# Tuning an antibody Fv against a Nocardia SnoaL-like protein

A glutamate stands out at this site on a SnoaL-like protein from Nocardia. It sits in a loop beside a proline, a negative charge next to an otherwise largely nonpolar, alanine-rich helical surface.

Target sequence: MGQQHMSKTSEVDEIAAASMAVVDRHIAAMSTRDIDTIAADYSEDTVIITTLAPEPLIGKAAMKAFLATLMAAGAQELDTAAAPTFTRKEAVGEYVYLAFDLGNGRTATETYHIENDRVVFETATF

Starting Fv: VH: QVQLVQSGAEVKKPGASVKVSCKASGYIFTDYGINWMRQAPGQGLEWMGWINSDSGKTTYADKFQGRVTFTLDTSISTAYMELSRLRSDDTAVYYCARNYIDLRLFPFYYWGQGTLVTVSS VL: DVVMTQSPLSLPVTLGQPASISCRSSQSLEIYNIASALHWYLQKPGQSPQLLIYLTAIRKSGVPDRFSGSGSGTDFTLKISRVEAEDVGVYYCMQALSSPRTFGQGTKLEIK

The two are predicted to dock like this:
């Protein structure tokens, strides 16, 4: 049909592009190594479930404290931080999936749920 | 469920050695470290050191350096603490506890049940 | 070594009343002025220590909200808004910033 409606597909593509834009901004924020800049991409009620933490991180304050401990643990090894090489970087609607090599033969995966220009939920496996 | 199950109570004479086991279950053993603490009767907690369950690298508190050895058997998800040249003031409950290898500033979420070691003549 | 000093060492409390435990470190425990590597454990009678609060103020999952932690730098406080019978035991603070990890002397909480 020559006047085929692409509106549903187009809306998903537009939402996906917006979701990816948030994650691209967040990737850039991570490179600043400034915890407040990094945390600005998250909603106040964000939930993060990651293999790096012993339990879910509930809320931005807990996430910021967690980031502080990670960065302090790596502070004397900042010269070994490598930029990720993404093997997958995909968005479907409000969801963004990243896969990348950790540089030690292990692969990390992250999934973001974006609402209102903020991360409201994240899972990460390292 | 995460569990750390320690070996049973021991009675030793001064000058002997003791080896306490800590068997882990419910998680990937090599993703975490095992810390060792002790608590003399009626006293507080004292950190003895830890072992990285992935690399086998050990860190000992200076007080125990030269008398304590941490080892692993990763095939059975078990950590060991051996304390040599025992003295009566080594009488204590010995605890293992798990930490995330990459979260050295984090607390100990899971503890073993403790192993009483009594050193008496 | 970082010395951790708790007060009081003995804390008799009437059921339903608040309790407050102080912990002071000989060195700052701050991480980037955002968090402090200061953790609180409860050892109930006959049990292993259990985590209550980590990074100064974050309650471990399942810990009742009557427990709260606060502080920064070298001075830290654990508060119980209303003491219950199950809160009996010895409370320890622990610093995790420096090796060796060090604990406070413990505060024994008892019901009057």
């Amino acid at each position: 049909m020559g006047q085929q409606h692409m509106s549903k597909t187009s809306e998903v593509d537009e939402i996906a592009a917006a979701s990816m834009a948030v994650v691209d901004r967040h990737i850039a924020a991570m490179s600043t190594r400034d915890i407040d800049t990094i945390a600005a991409d998250y909603s106040e009620d964000t939930v993060i479930i990651t293999t790096l933490a012993p339990e879910p991180l509930i809320g931005k304050a807990a996430m910021k404290a967690f980031l502080a401990t990670l960065m302090a643990a790596g502070a004397q090894e900042l010269d070994t931080a490598a930029a990720p090489t993404f093997t997958r970087k995909e968005a479907v609607g409000e969801y963004v999936y990243l896969a990348f090599d950790l540089g030690n033969g292990r692969t990390a995966t992250e999934t973001y749920h974006i609402e209102n220009d903020r991360v409201v939920f994240e899972t990460a496996t390292f | 469920q995460v569990q750390l199950v320690q070996s049973g109570a021991e009675v030793k004479k001064p000058g002997a050695s003791v080896k306490v086991s800590c068997k882990a279950s419910g998680y990937i053993f090599t993703d975490y470290g095992i810390n060792w603490m002790r608590q003399a009767p009626g006293q507080g907690l004292e950190w003895m050191g830890w072992i990285n369950s992935d690399s086998g690298k050990t860190t000992y508190a200076d007080k125990f350096q030269g008398r304590v050895t941490f080892t692993l058997d990763t095939s059975i998800s078990t950590a060991y603490m051996e304390l040599s040249r025992l003295r009566s003031d080594d009488t204590a409950v010995y605890y293992c506890a798990r930490n995330y290898i990459d979260l050295r500033l984090f607390p100990f979420y899971y503890w073993g049940q403790g192993t009483l070691v009594t050193v008496s003549s | 070594d970082v010395v951790m000093t708790q007060s009081p060492l003995s804390l008799p409390v009437t059921l339903g009343q608040p309790a407050s435990i102080s912990c002071r470190s000989s060195q700052s425990l701050e991480i980037y002025n955002i968090a402090s590597a200061l953790h609180w454990y409860l050892q109930k009678p006959g049990q292993s220590p259990q985590l209550l609060i980590y990074l100064t103020a974050i309650r471990k999952s399942g810990v009742p909200d009557r427990f709260s932690g606060s502080g920064s730098g070298t001075d830290f406080t654990l508060k119980i808004s209303r003491v219950e019978a199950e809160d009996v035991g010895v409370y320890y603070c622990m610093q995790a910033l420096s090796s060796p990890r060090t604990f406070g002397q413990g505060t024994k909480l008892e019901i009057k």

All structures and outcomes here are computed predictions, and none has been measured. Numbering runs sequentially along each chain and follows no antibody scheme.

At the start, CDR-H3 covers the target's L52–E55 loop and reaches F66, T69, L70 and A73 on the helix. CDR-L1 and CDR-L2 lie along that helix from A62 to A72, and CDR-L1 also touches target I35.

## 1. Light-chain A57->F

The variant with light-chain A57->F has higher predicted affinity than the start. Alanine at this CDR-L2 position makes no lasting contact, whereas phenylalanine rests against target A61, A62 and A65. Their small methyl groups probably leave a shallow surface that suits a flat, nonpolar ring. The swap is kept.

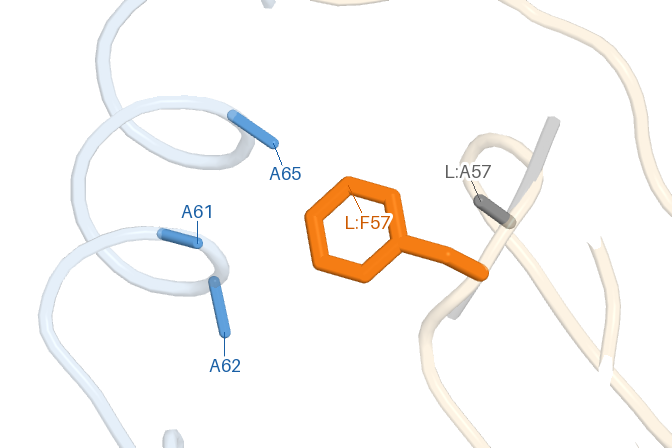
Light-chain A57->F beside target A61, A62 and A65, with the old side chain gray, the new one orange and the target's residues blue. In every panel, a dashed line is a polar contact in that particular model; some don't hold up in repeat predictions, and the text doesn't count them.

## 2. Light-chain I31->T

Light-chain I31->T leaves the Fv a far weaker predicted binder than the best design so far. This CDR-L1 isoleucine contacts target A68, and with threonine the complex cannot be placed reliably. Both residues are beta-branched, so the likely problem is trading nonpolar surface for a hydroxyl. Isoleucine stays.

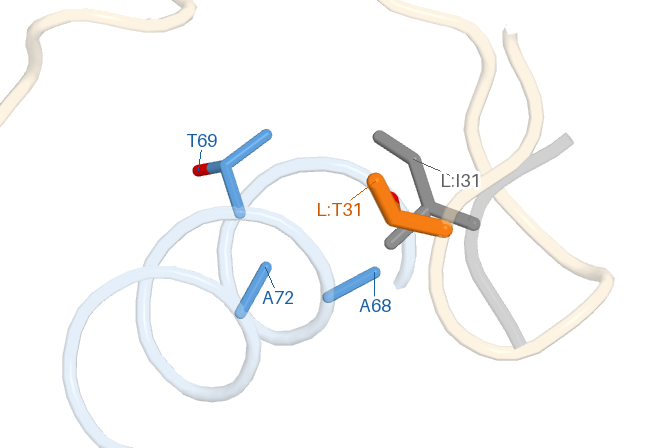
Light-chain I31->T, with target A68, T69 and A72.

## 3. Heavy-chain D31->T + light-chain F57->P

The model suggests that heavy-chain D31->T + light-chain F57->P leaves affinity much lower than before. The CDR-H1 aspartate has no steady contact, while the phenylalanine covers target A61, A62 and A65. Proline removes that aromatic ring and may distort CDR-L2, but there is no dependable structure and neither swap is isolated. Both are dropped.

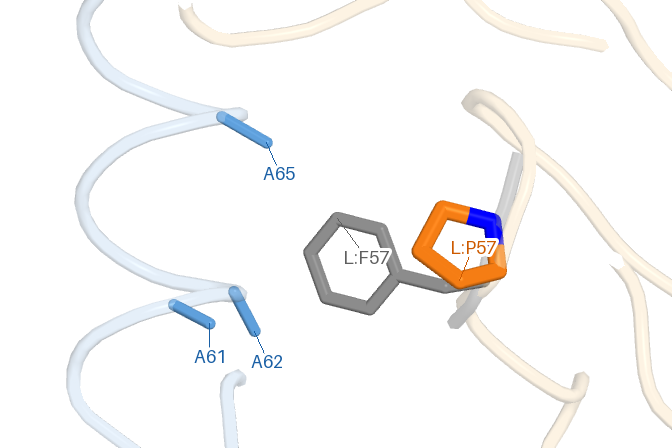
Light-chain F57->P, with target A61, A62 and A65.

## 4. Light-chain Y32->H

For light-chain Y32->H, the prediction is weaker binding than the best design so far. The CDR-L1 tyrosine spans target A68, M71 and A72, but histidine reaches only A68. Heavy-chain Y100 also loses contact with target P54. The smaller, more polar ring seems to cover this nonpolar stretch less well, and tyrosine stays.

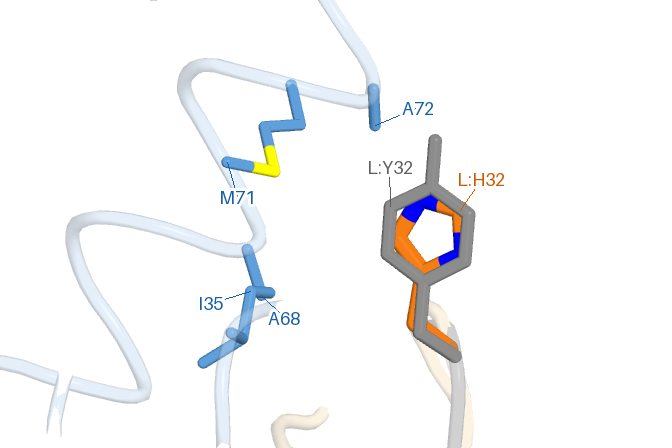
Light-chain Y32->H, with target I35, A68, M71 and A72.

## 5. Heavy-chain Y100->H + light-chain A35->V + light-chain F57->L

This three-swap variant has sharply lower predicted affinity than the best design so far. Beforehand, heavy-chain Y100 lies against target L52, A53 and P54 and hydrogen-bonds to the T51 backbone. Light-chain A35 touches target A65, one of the alanines under light-chain F57. No clear binding mode emerges afterwards. Lost ring contacts or crowding by valine could each contribute, and nothing is kept.

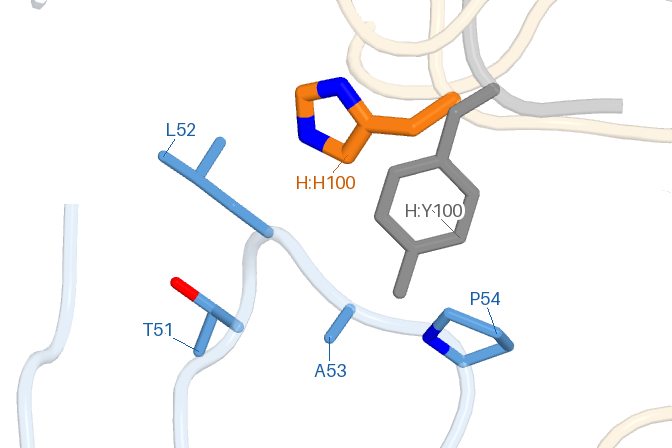
Heavy-chain Y100->H, with target T51, L52, A53 and P54.

## 6. Heavy-chain G33->A + heavy-chain I101->N + light-chain F57->L

These swaps leave the Fv a much weaker predicted binder, and all are dropped. Heavy-chain G33 in CDR-H1 and I101 in CDR-H3 have no steady target contacts beforehand, and the new complex is too uncertain to read. Losing the ring over the target's alanines is a plausible cause, though the heavy-chain swaps could also alter loop shape.

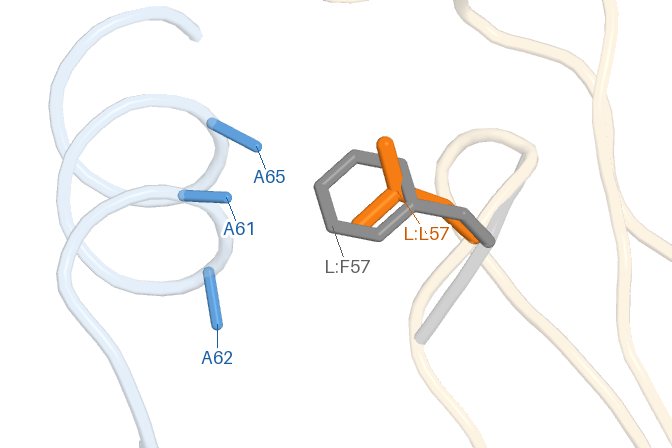
Light-chain F57->L, with target A61, A62 and A65.

## 7. Heavy-chain G33->A + heavy-chain R104->P + light-chain I34->V

The model suggests that this combination leaves affinity higher than before. Heavy-chain A33 stays off the target, while P104 in CDR-H3 settles against target A73, which arginine only grazes. In CDR-L1, valine keeps target I35 and K64 but gives up A68. Heavy-chain D102 also no longer sits near the like-charged target E77.

Proline may steady the loop, and less charge repulsion should help, but no single swap can take the credit. All three are carried forward.

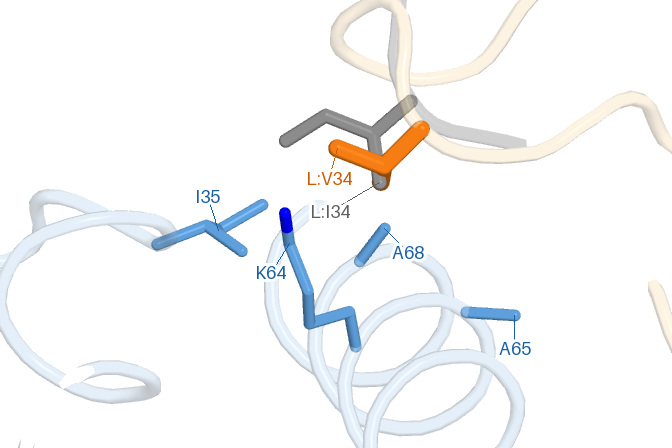
Light-chain I34->V, with target I35, K64, A65 and A68.

## 8. Heavy-chain Y109->G + light-chain Y32->P

For this pair, computed binding is greatly weakened relative to the best design so far. Heavy-chain Y109 lies against target P54 and E55, and light-chain Y32 covers target I35, A68, M71 and A72. Without them, the model finds no convincing arrangement. Removing rings from both the loop and helix contacts probably costs packing, and glycine and proline may also disturb the backbone. Both tyrosines stay.

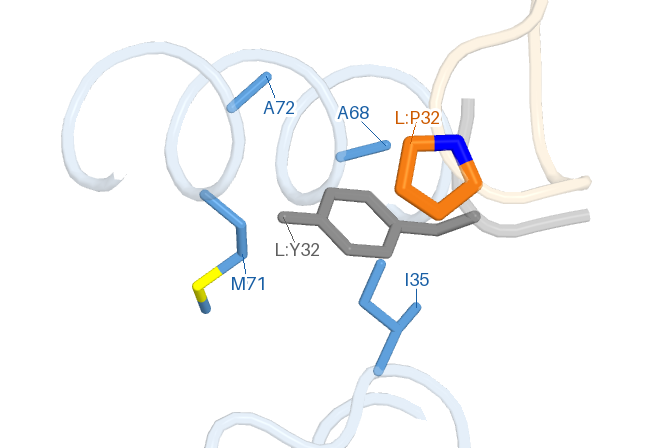
Light-chain Y32->P, with target I35, A68, M71 and A72.

## 9. Light-chain F57->L

The variant with light-chain F57->L alone has far lower predicted affinity than the best design so far. Leucine only brushes target A61 and loses A62 and A65. A new hydrogen bond from heavy-chain Y109 to target E55 does not compensate. Being hydrophobic appears insufficient here, perhaps because a branched side chain cannot lie across the alanines as a ring does. Phenylalanine stays.

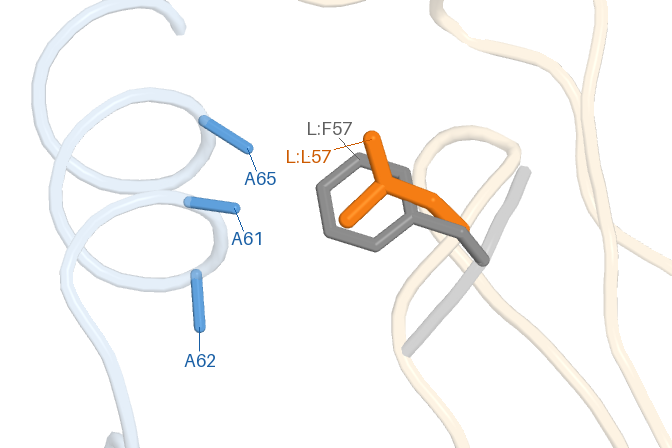
Light-chain F57->L, with target A61, A62 and A65.

## 10. Light-chain F57->Y

Light-chain F57->Y leaves the Fv a far weaker predicted binder. Tyrosine hydrogen-bonds to the backbone of target A61, but the packing across A61, A62 and A65 disappears. Light-chain V34 also loses target I35. Accommodating the hydroxyl may pull the ring out of position, so even this small chemical change is costly. It is not kept.

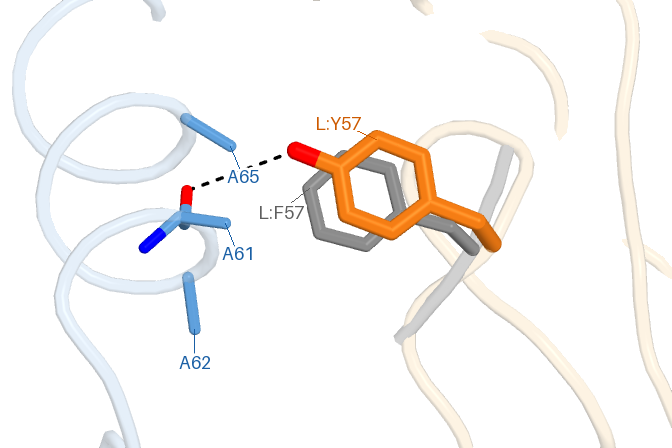
Light-chain F57->Y, with target A61, A62 and A65.

## 11. Heavy-chain Y109->V

The model suggests that heavy-chain Y109->V leaves affinity lower than before. This CDR-H3 tyrosine rests on target P54 and E55, whereas valine makes no lasting contact. Aromatic rings often stack well on proline, and valine is probably too short to reach. Tyrosine stays.

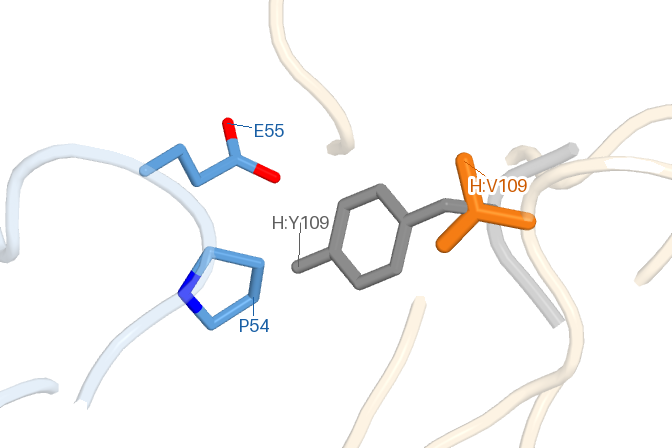
Heavy-chain Y109->V, with target P54 and E55.

## 12. Heavy-chain Y100->I

For heavy-chain Y100->I, predicted binding is about level with the best design so far. Tyrosine at this CDR-H3 position touches target A53 and P54, and isoleucine retains only P54. A sizeable nonpolar contact with the proline may be enough here, without a ring or hydroxyl. With no clear gain, tyrosine is retained.

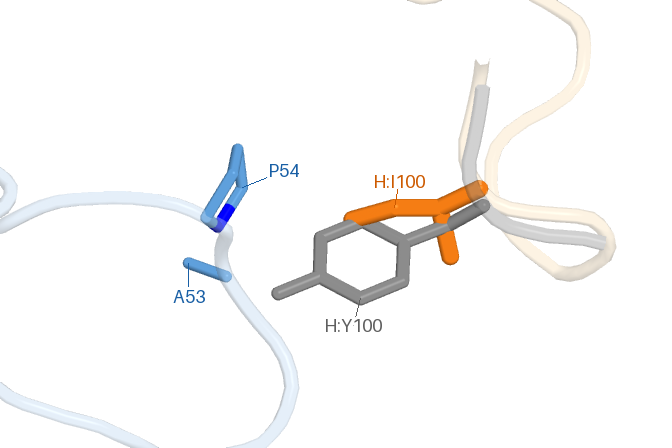
Heavy-chain Y100->I, with target A53 and P54.

## 13. Heavy-chain L105->G + light-chain V34->I

This two-swap variant has higher predicted affinity than the best design so far. The restored light-chain isoleucine regains target A68 while holding I35 and K64. In CDR-H3, glycine only skims target T69, where leucine packs against it.

Other contacts shift too. Heavy-chain Y100 gains target F66, heavy-chain I101 gains target L52, and heavy-chain L103 trades target F66 for A73. Packing is lost between heavy-chain F106 and target P54, and between light-chain Y54 and target E55. Glycine may let CDR-H3 resettle, but its effect cannot be separated from the isoleucine's. Both swaps are kept.

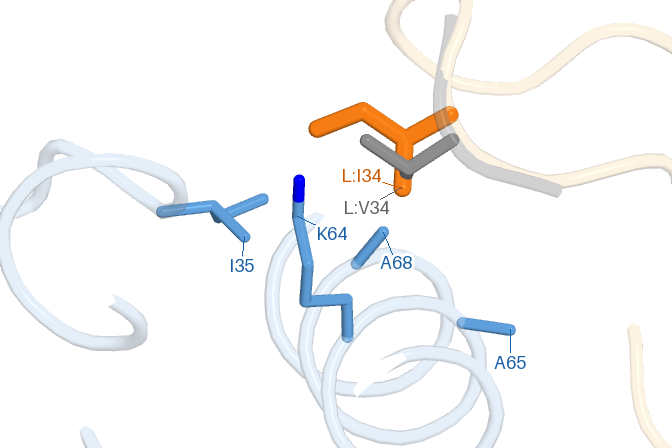
Light-chain V34->I, with target I35, K64, A65 and A68.

## 14. Light-chain I34->Y + light-chain I58->M

This pair leaves the Fv a much weaker predicted binder. Light-chain I34 fits against target I35, K64 and A68, and light-chain I58 in CDR-L2 touches target A62. Tyrosine may be too bulky, or methionine too flexible, but the variant yields no trustworthy structure to show which. Both isoleucines stay.

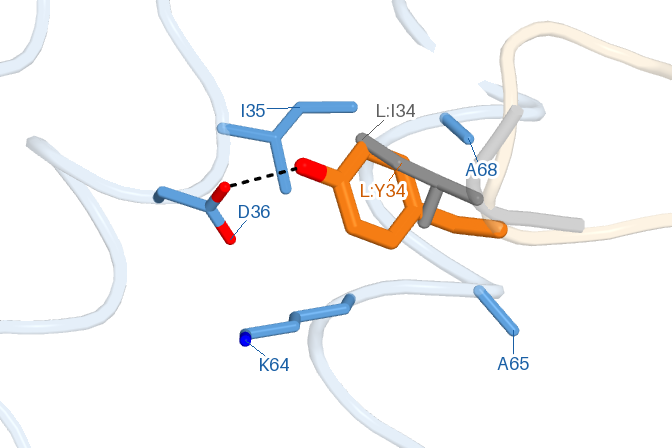
Light-chain I34->Y, with target I35, D36, K64, A65 and A68.

## 15. Light-chain Y32->W + light-chain F57->V + light-chain S61->N

The model suggests that these swaps leave affinity far lower than before. The original rings cover opposite ends of the target helix, and light-chain S61 in CDR-L2 makes a backbone hydrogen bond to target E55. The new contacts cannot be assigned with confidence. Valine plausibly shares leucine's poor fit on the alanines, though tryptophan's bulk or the asparagine could also matter. None is kept.

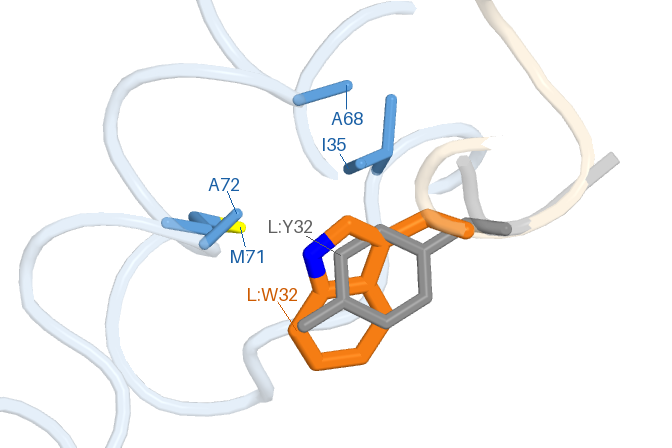
Light-chain Y32->W, with target I35, A68, M71 and A72.

## The resulting design

Variant 13 is the best overall, differing from the start by heavy-chain G33->A + R104->P + L105->G and light-chain A57->F. It is predicted to bind far better than the start, with moderate confidence in the modelled interface.

Final Fv: VH: QVQLVQSGAEVKKPGASVKVSCKASGYIFTDYAINWMRQAPGQGLEWMGWINSDSGKTTYADKFQGRVTFTLDTSISTAYMELSRLRSDDTAVYYCARNYIDLPGFPFYYWGQGTLVTVSS VL: DVVMTQSPLSLPVTLGQPASISCRSSQSLEIYNIASALHWYLQKPGQSPQLLIYLTFIRKSGVPDRFSGSGSGTDFTLKISRVEAEDVGVYYCMQALSSPRTFGQGTKLEIK

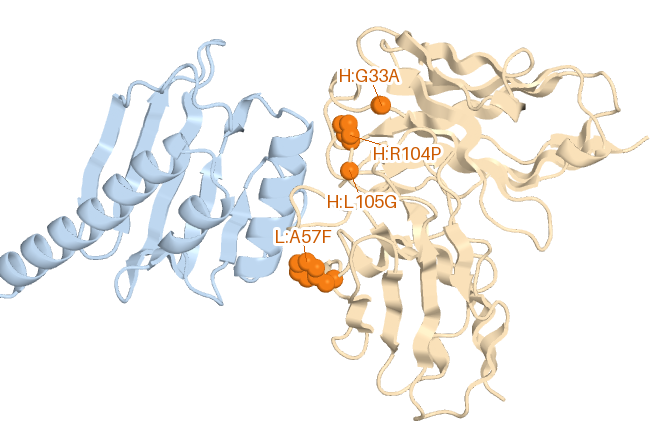
The whole final complex, with the target pale blue, the binder pale orange and side chains that differ from the start as orange spheres.

## What this target wants

The predictions favor closely fitted nonpolar cover along the target helix. The clearest preference is phenylalanine at light-chain 57, over target A61, A62 and A65. They also favor light-chain I31 against target A68 and T69, and light-chain Y32 across target I35, A68, M71 and A72. At light-chain 34, isoleucine and valine both appear in improved designs, with isoleucine reaching further.

At the target loop, the predictions favor heavy-chain Y109, which packs against P54 and hydrogen-bonds to E55 in the final model. Heavy-chain 100 accepts tyrosine or isoleucine where tested. Heavy-chain I101, L103 and F106 add nonpolar contacts, while A33, P104 and G105 on that chain are supported only as parts of combinations.

The swaps to avoid, going by the predictions, are leucine or tyrosine at light-chain 57, smaller and more polar residues at light-chain 31 and 32, and a short side chain at heavy-chain 109. Proline in place of the light-chain rings and extra bulk in CDR-L1 also look risky, though both are tested only alongside other swaps.